A tryptophan on a loop is the most distinctive residue of this site on a phospholipase/carboxylesterase from Actinomycetes. Nearby helices present nonpolar side chains, accompanied by several acidic residues and by arginines in the loops. The binder is an 89-residue helical minibinder. All structures and effects on binding described here are computed, and none has been confirmed by experiment.

Target sequence: MIQEELWSRMRALPYTYMAPTLVSVSHARALHLAEGIGSAPPERFQRGREFAHLHPHHDGSLHLSVPDSVMEQVVDARWGVPHPVQDALLVFGPRDRDELEIVWFLVQESFGWVSAT

Starting binder sequence: MSDDEDERDAAEVARLKARLDELRKQDPDEIPIEDFDAIFKEFLKIMMQLMALYRDTGSRERRDEVIDLFRQVRAHNGEVQAVRKRRSQ

Predicted starting complex, target first:
């Protein structure tokens, strides 16, 4: 399953832990950056240390914390929409393995941004 | 899907490939440190335009070309960013 492979890669990112989302539906799986890692200000996170979450199977979309320049370009490319309340990007879920690689690139950019020192 | 639409998609793939080829001419060890952000933005722009084309094209041939080019752009950006990281340490 494409969504499960995406989640498996996300969970394997270093210095992260899985916990319930603090900002979305109760079944969304969320990724948090470990305390003390990086020097990003709290404003780069959705809430607490949460920077990414994956919606349940029927949706497959993601919310990612990303820089404004990434947000603008993803939205211009019609691969996502901005979140109306939080400074986060909703990325449309990948439908096949090729799209998985595209979305995975965006997840890695999000991780880099929140974990930067 | 019309032949005109497929011709536009093919031309767009060719244009984006030419942009990648121009970026490949730069030696990452010669890039001024202050220019890496702009270069990353160019790689990102190319990748996002390929993502949009992937969703917009009705041709399997174009989608395969787009994915192949996306992988090439991503790989080269990865090489450039690895050099950036090394030079910034």

The tryptophan is target W79. At the start, the binder's second helix sets M51 and R55 against it, M47 against target F105, and D56 in a salt bridge with target R78. The third helix meets target D98, E101, I102 and F105.

Trial 1 introduces Q26V/D56A into the binder, and computed binding goes down. Binder Q26 lies in a loop with no lasting target contact, whereas D56 pairs with target R78, which alanine cannot do. Losing that charge pair is a plausible cause, but the variant cannot be placed reliably on the target, so its contacts are unknown. The starting design is retained.

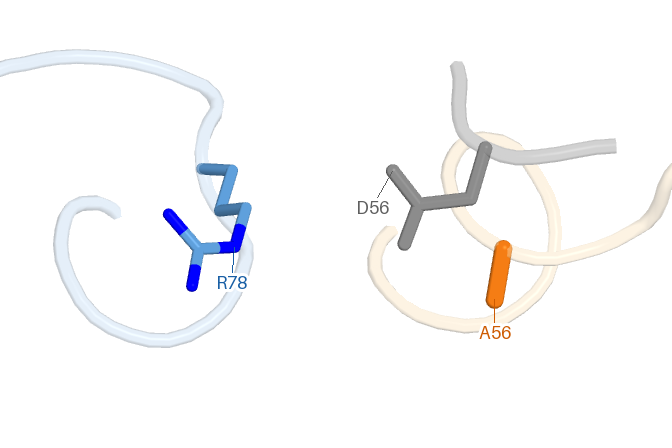
Binder replacement D56A beside target R78, with the old side chain in gray, the new one in orange and target residues in blue. Throughout, dashed lines are the polar contacts of just the one model drawn; the text follows the consensus of the predictions, so the two can differ.

With M51Y/A52W in trial 2, predicted binding is much weaker. Binder M51 rests against target W79 and I102 and makes a backbone hydrogen bond to W79, while A52 sits against target A77. Two bulky rings may not fit where a flexible chain and a methyl group did, although the modelled complex is too uncertain to show this. The pair is discarded.

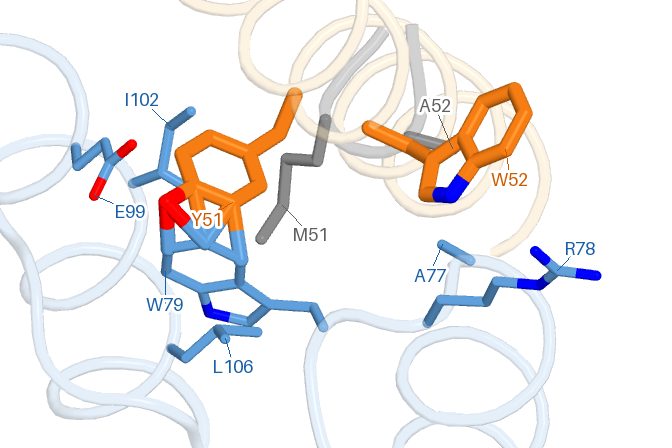
M51Y/A52W with target A77, W79, I102 and L106.

In trial 3, K45E/D56V sends computed binding sharply down and is not kept. Binder K45, on the second helix, only grazes target Q73, and D56 again gives up the carboxylate that pairs with target R78. Both replacements alter charge, and with no dependable binding position emerging, their contributions remain unresolved.

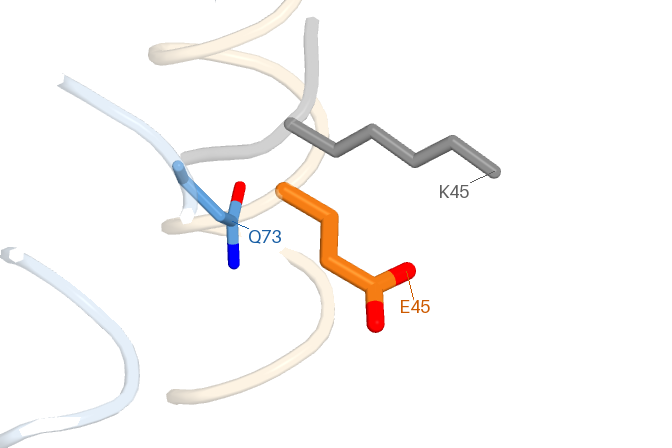
K45E next to target Q73.

Trial 4 tests M51I/F70Y, for which predicted binding is far weaker. Binder M51 and F70 approach target I102 from the second and third helices, respectively. Isoleucine is shorter than methionine and branches near the backbone, while tyrosine brings a hydroxyl toward a nonpolar surface. Either could spoil the fit, but the placement of this variant is uncertain, and it is dropped.

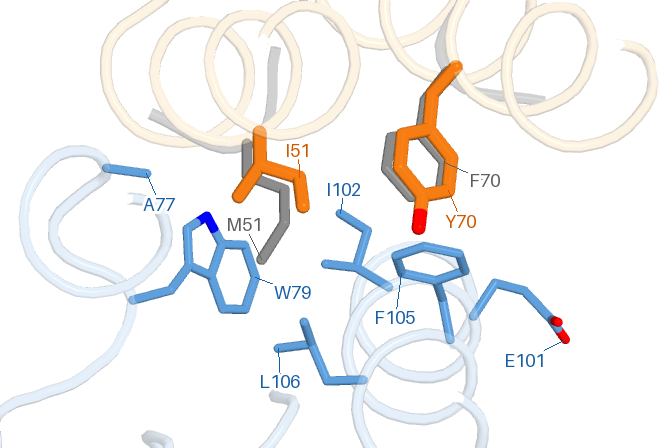
M51I/F70Y with target W79, E101, I102 and F105.

M48I/R74N follows in trial 5, and computed binding goes up by a large margin. On the binder's second helix, M48 lay against target Q73 and V74, and isoleucine keeps only the Q73 contact. On the third, R74 formed a salt bridge and a hydrogen bond with target E101 and leaned on F105, whereas asparagine merely brushes F105. Meanwhile, binder M51 gains contact with F105. The shorter side chains may let the nonpolar surfaces settle together better, though neither replacement can be credited alone. This variant becomes the best design so far.

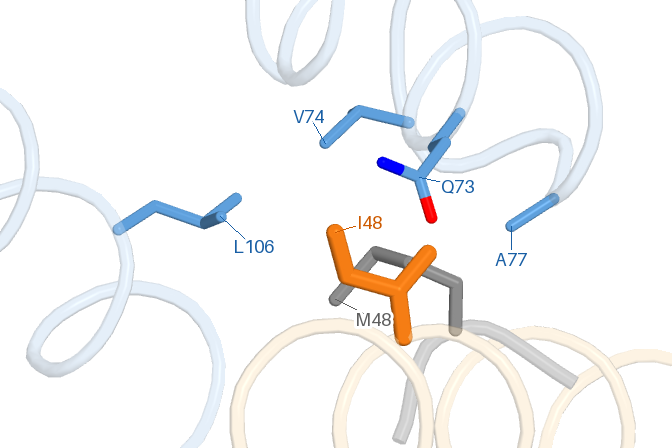
M48I among target Q73, V74, A77 and L106.

Predicted binding is much weaker with M51W/R55H, the pair in trial 6. In the best design so far, binder M51 is surrounded by target W79, I102, F105 and L106. Binder R55 lies along W79, hydrogen-bonds to the backbone of target R78 and forms a salt bridge with E99. Tryptophan may crowd the first position and histidine may fall short at the second, but no reliable complex is obtained to confirm either. Both are rejected.

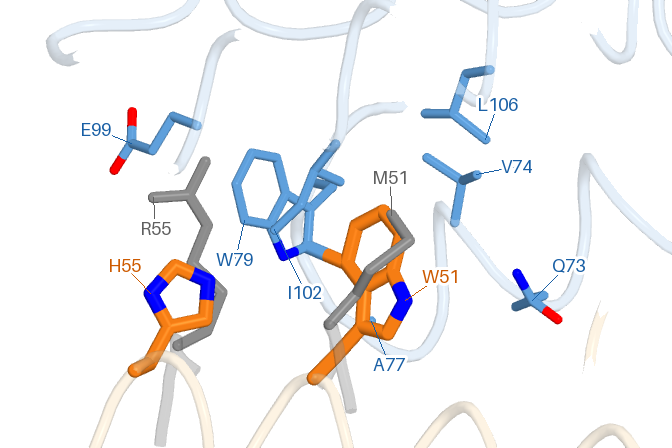
M51W/R55H with target W79, E99, I102 and L106.

Trial 7 makes A52L/R55K, and computed binding goes down steeply. Binder L52 still meets target A77, and K55 still lies against target W79, but the hydrogen bond to the R78 backbone and the salt bridge with E99 disappear. Keeping a positive charge thus does not preserve arginine's polar contacts. Their loss may contribute, as may the extra bulk of leucine, and the pair is set aside.

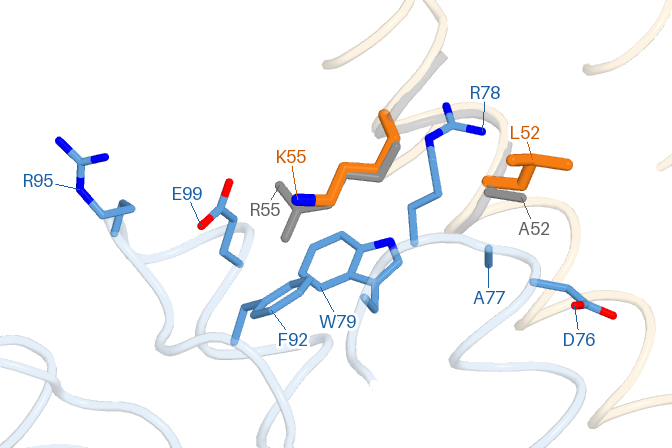
A52L/R55K with target A77, R78, W79 and E99.

For M47Q/Y54I in trial 8, predicted binding is weaker. Binder Q47 keeps the contact with target F105 but offers a polar amide to its ring. Binder Y54 spanned target W79, E99 and I102, while isoleucine only just reaches W79. Elsewhere, binder R63 gains salt bridges with target D96, D98 and E99, as binder R71 loses D98 and F40 loses E109. The new charge pairs apparently do not make up for the poorer nonpolar fit, and the variant is not adopted.

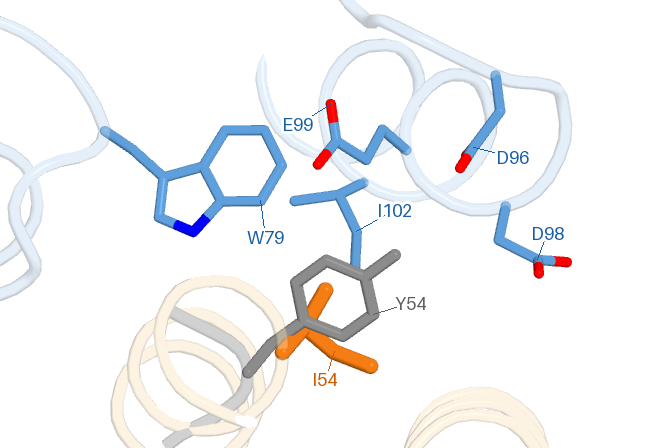
Y54I with target W79, D98, E99 and I102.

Trial 9 brings E5R/Q81F, and predicted binding is stronger. Binder position 5, on the first helix, and position 81, on the third, make no persistent contact with the target before or after. The only contact change is that binder F40 leaves target E109, so the contacts do not explain the gain. Both replacements enter the best design so far.

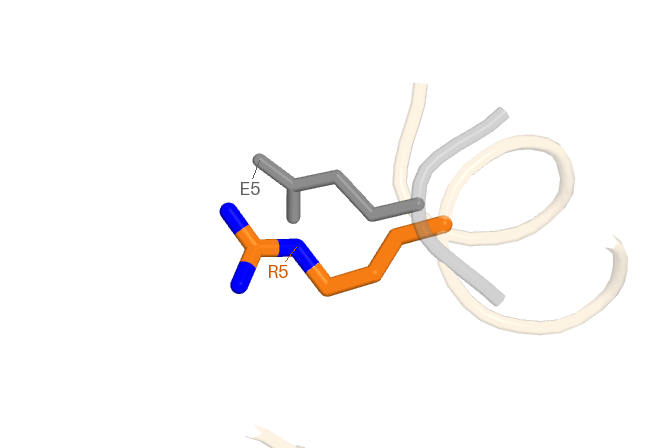
E5R, with no target residue close enough to be drawn.

Computed binding goes down markedly in trial 10, with L44A/R60Y. Binder L44, on the second helix, touched target F105 and E109, and alanine retains only F105. Position 60, on the third helix, stays clear of the target with either residue. A lone methyl group may cover F105 too thinly, although an indirect effect of R60Y cannot be excluded. Neither is carried forward.

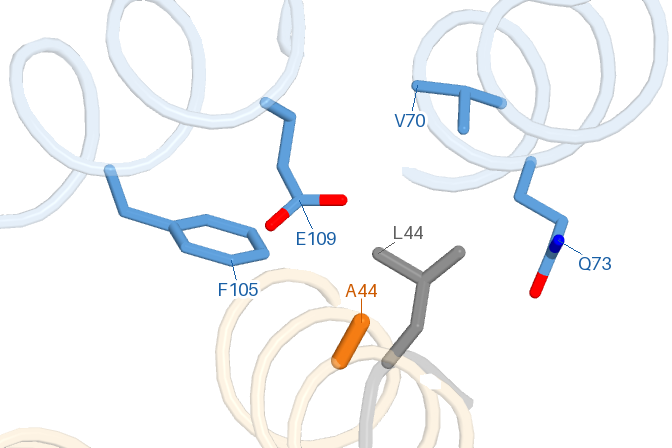
L44A with target V70, Q73, F105 and E109.

Trial 11 combines K45Y/I48H, giving much weaker predicted binding. Binder Y45 loses the faint contact that lysine had with target Q73. Binder H48 keeps Q73, reaches F105 and adds a hydrogen bond to target E109, while binder M51 trades target F105 for V74. A polar ring here may disturb the packing around M51 by more than its hydrogen bond repays. The best design so far is unchanged.

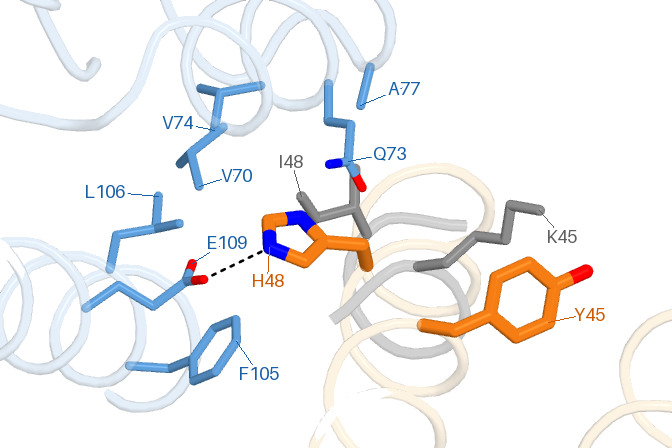
K45Y/I48H with target Q73, V74, F105 and E109.

With D56G/I67K in trial 12, computed binding goes far down. Glycine removes the binder side chain that pairs with target R78 and tends to loosen helices. Binder I67, on the third helix, lay against target D98 and I102, and a lysine might suit the acid but would also bring charge to the nonpolar I102. These remain inferences, because the variant finds no well-defined position on the target. It is discarded.

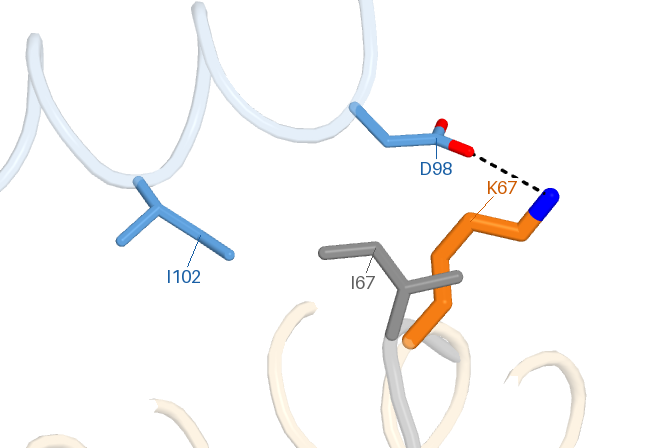
I67K beside target D98 and I102.

In trial 13, L44V/I67M makes predicted binding stronger. Binder V44 keeps target F105 and gives up E109, M67 keeps target D98 and I102, and binder I48 now also reaches target V74. Since alanine at position 44 also lost E109, that contact alone is unlikely to explain either result. Valine may retain enough nonpolar bulk, or flexible methionine may fit I102 better. The two are adopted together into the best design so far.

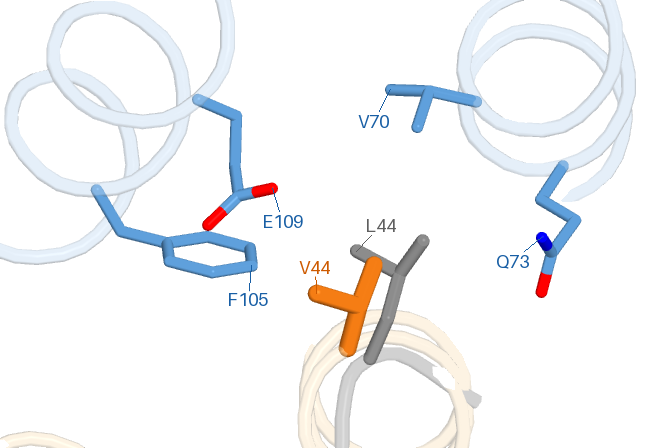
L44V with target V70, Q73, F105 and E109.

Y54F/R55Q, in trial 14, leaves computed binding essentially unchanged. Binder F54 covers target W79, D98, E99 and I102 as tyrosine did, suggesting that the ring matters more than the hydroxyl. Binder Q55 preserves both the W79 contact and the hydrogen bond to the R78 backbone, without placing a positive charge near target R95. Binder R63 also gains a salt bridge with target D96. With no net gain, the pair is not taken up.

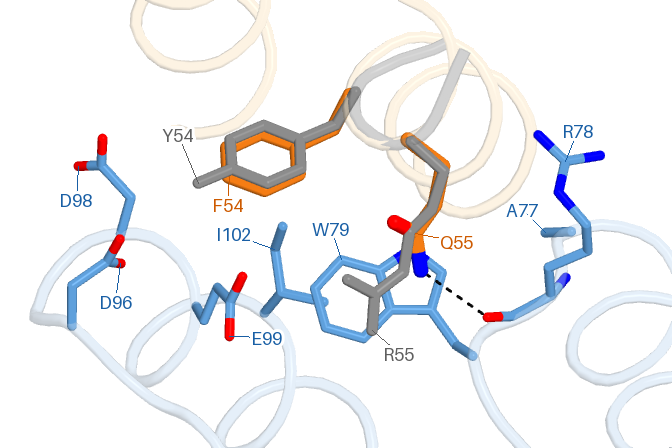
Y54F/R55Q with target R78, W79, D98, E99 and I102.

Trial 15 introduces D9N/R71K, and predicted binding is about the same. Binder position 9, on the first helix, remains away from the target. On the third helix, K71 forms the same salt bridge with target D98 as arginine did, so either cation appears to serve. The best design so far keeps D9 and R71.

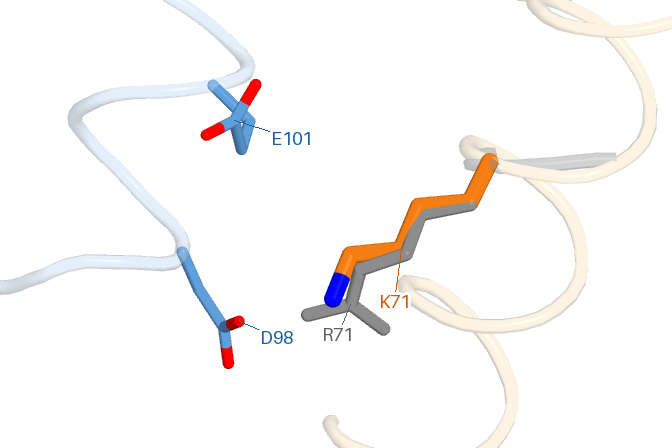
R71K near target D98 and E101.

For K45Y/D56Y in trial 16, computed binding goes down. Binder Y45 skims target Q73 much as lysine did. Binder Y56 has only a glancing contact with target R78 in place of the salt bridge, and binder R55 loses its hydrogen bond to the R78 backbone. A looser hold on this target loop is a likely explanation, although K45Y may contribute. The pair is not retained.

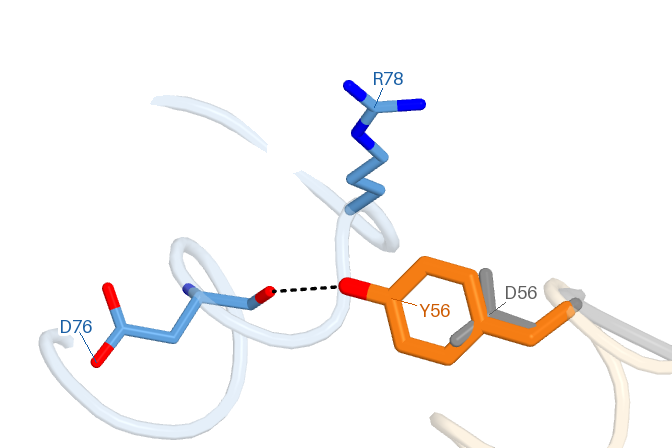
D56Y beside target D76 and R78.

The best design overall is that of trial 13, which carries E5R/L44V/M48I/I67M/R74N/Q81F. Its predicted binding is much stronger than that of the starting design, and its interface is modelled with confidence.

Final binder sequence: MSDDRDERDAAEVARLKARLDELRKQDPDEIPIEDFDAIFKEFVKIMIQLMALYRDTGSRERRDEVMDLFRQVNAHNGEVFAVRKRRSQ

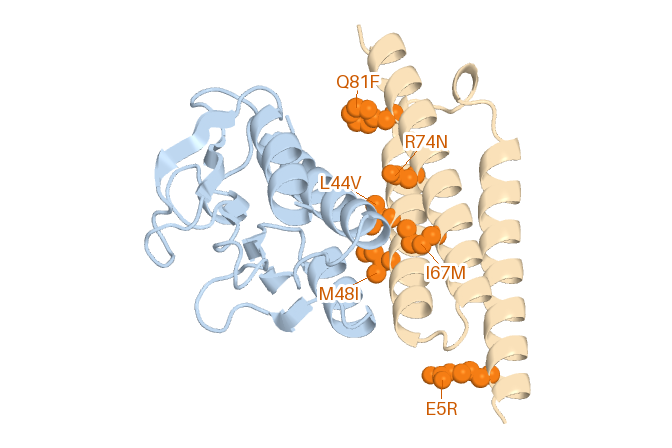
The whole final complex, with the target in pale blue, the binder in pale orange and side chains that differ from the start as orange spheres.

Because every trial changes two positions, preferences at single positions are inferred. The predictions favor a nonpolar binder face over target W79, I102, F105 and L106, centred on a flexible methionine at binder position 51. Around it, they favor an aromatic ring at 54, a small residue at 52 opposite target A77, and V44, M47, I48, M67 and F70 to complete the packing. Among polar contacts, they favor aspartate at 56 for target R78, arginine or glutamine at 55 to reach the R78 backbone, and arginine or lysine at 71 for target D98. The salt bridge to target E101 appears dispensable.

The predictions disfavor variants that put a ring or a branched chain at binder position 51, enlarge 52, remove the ring at 54 or the acid at 56, or shrink 44 to alanine. They also disfavor those with polar residues at 47, 48 or 67, even where new hydrogen bonds or salt bridges appear.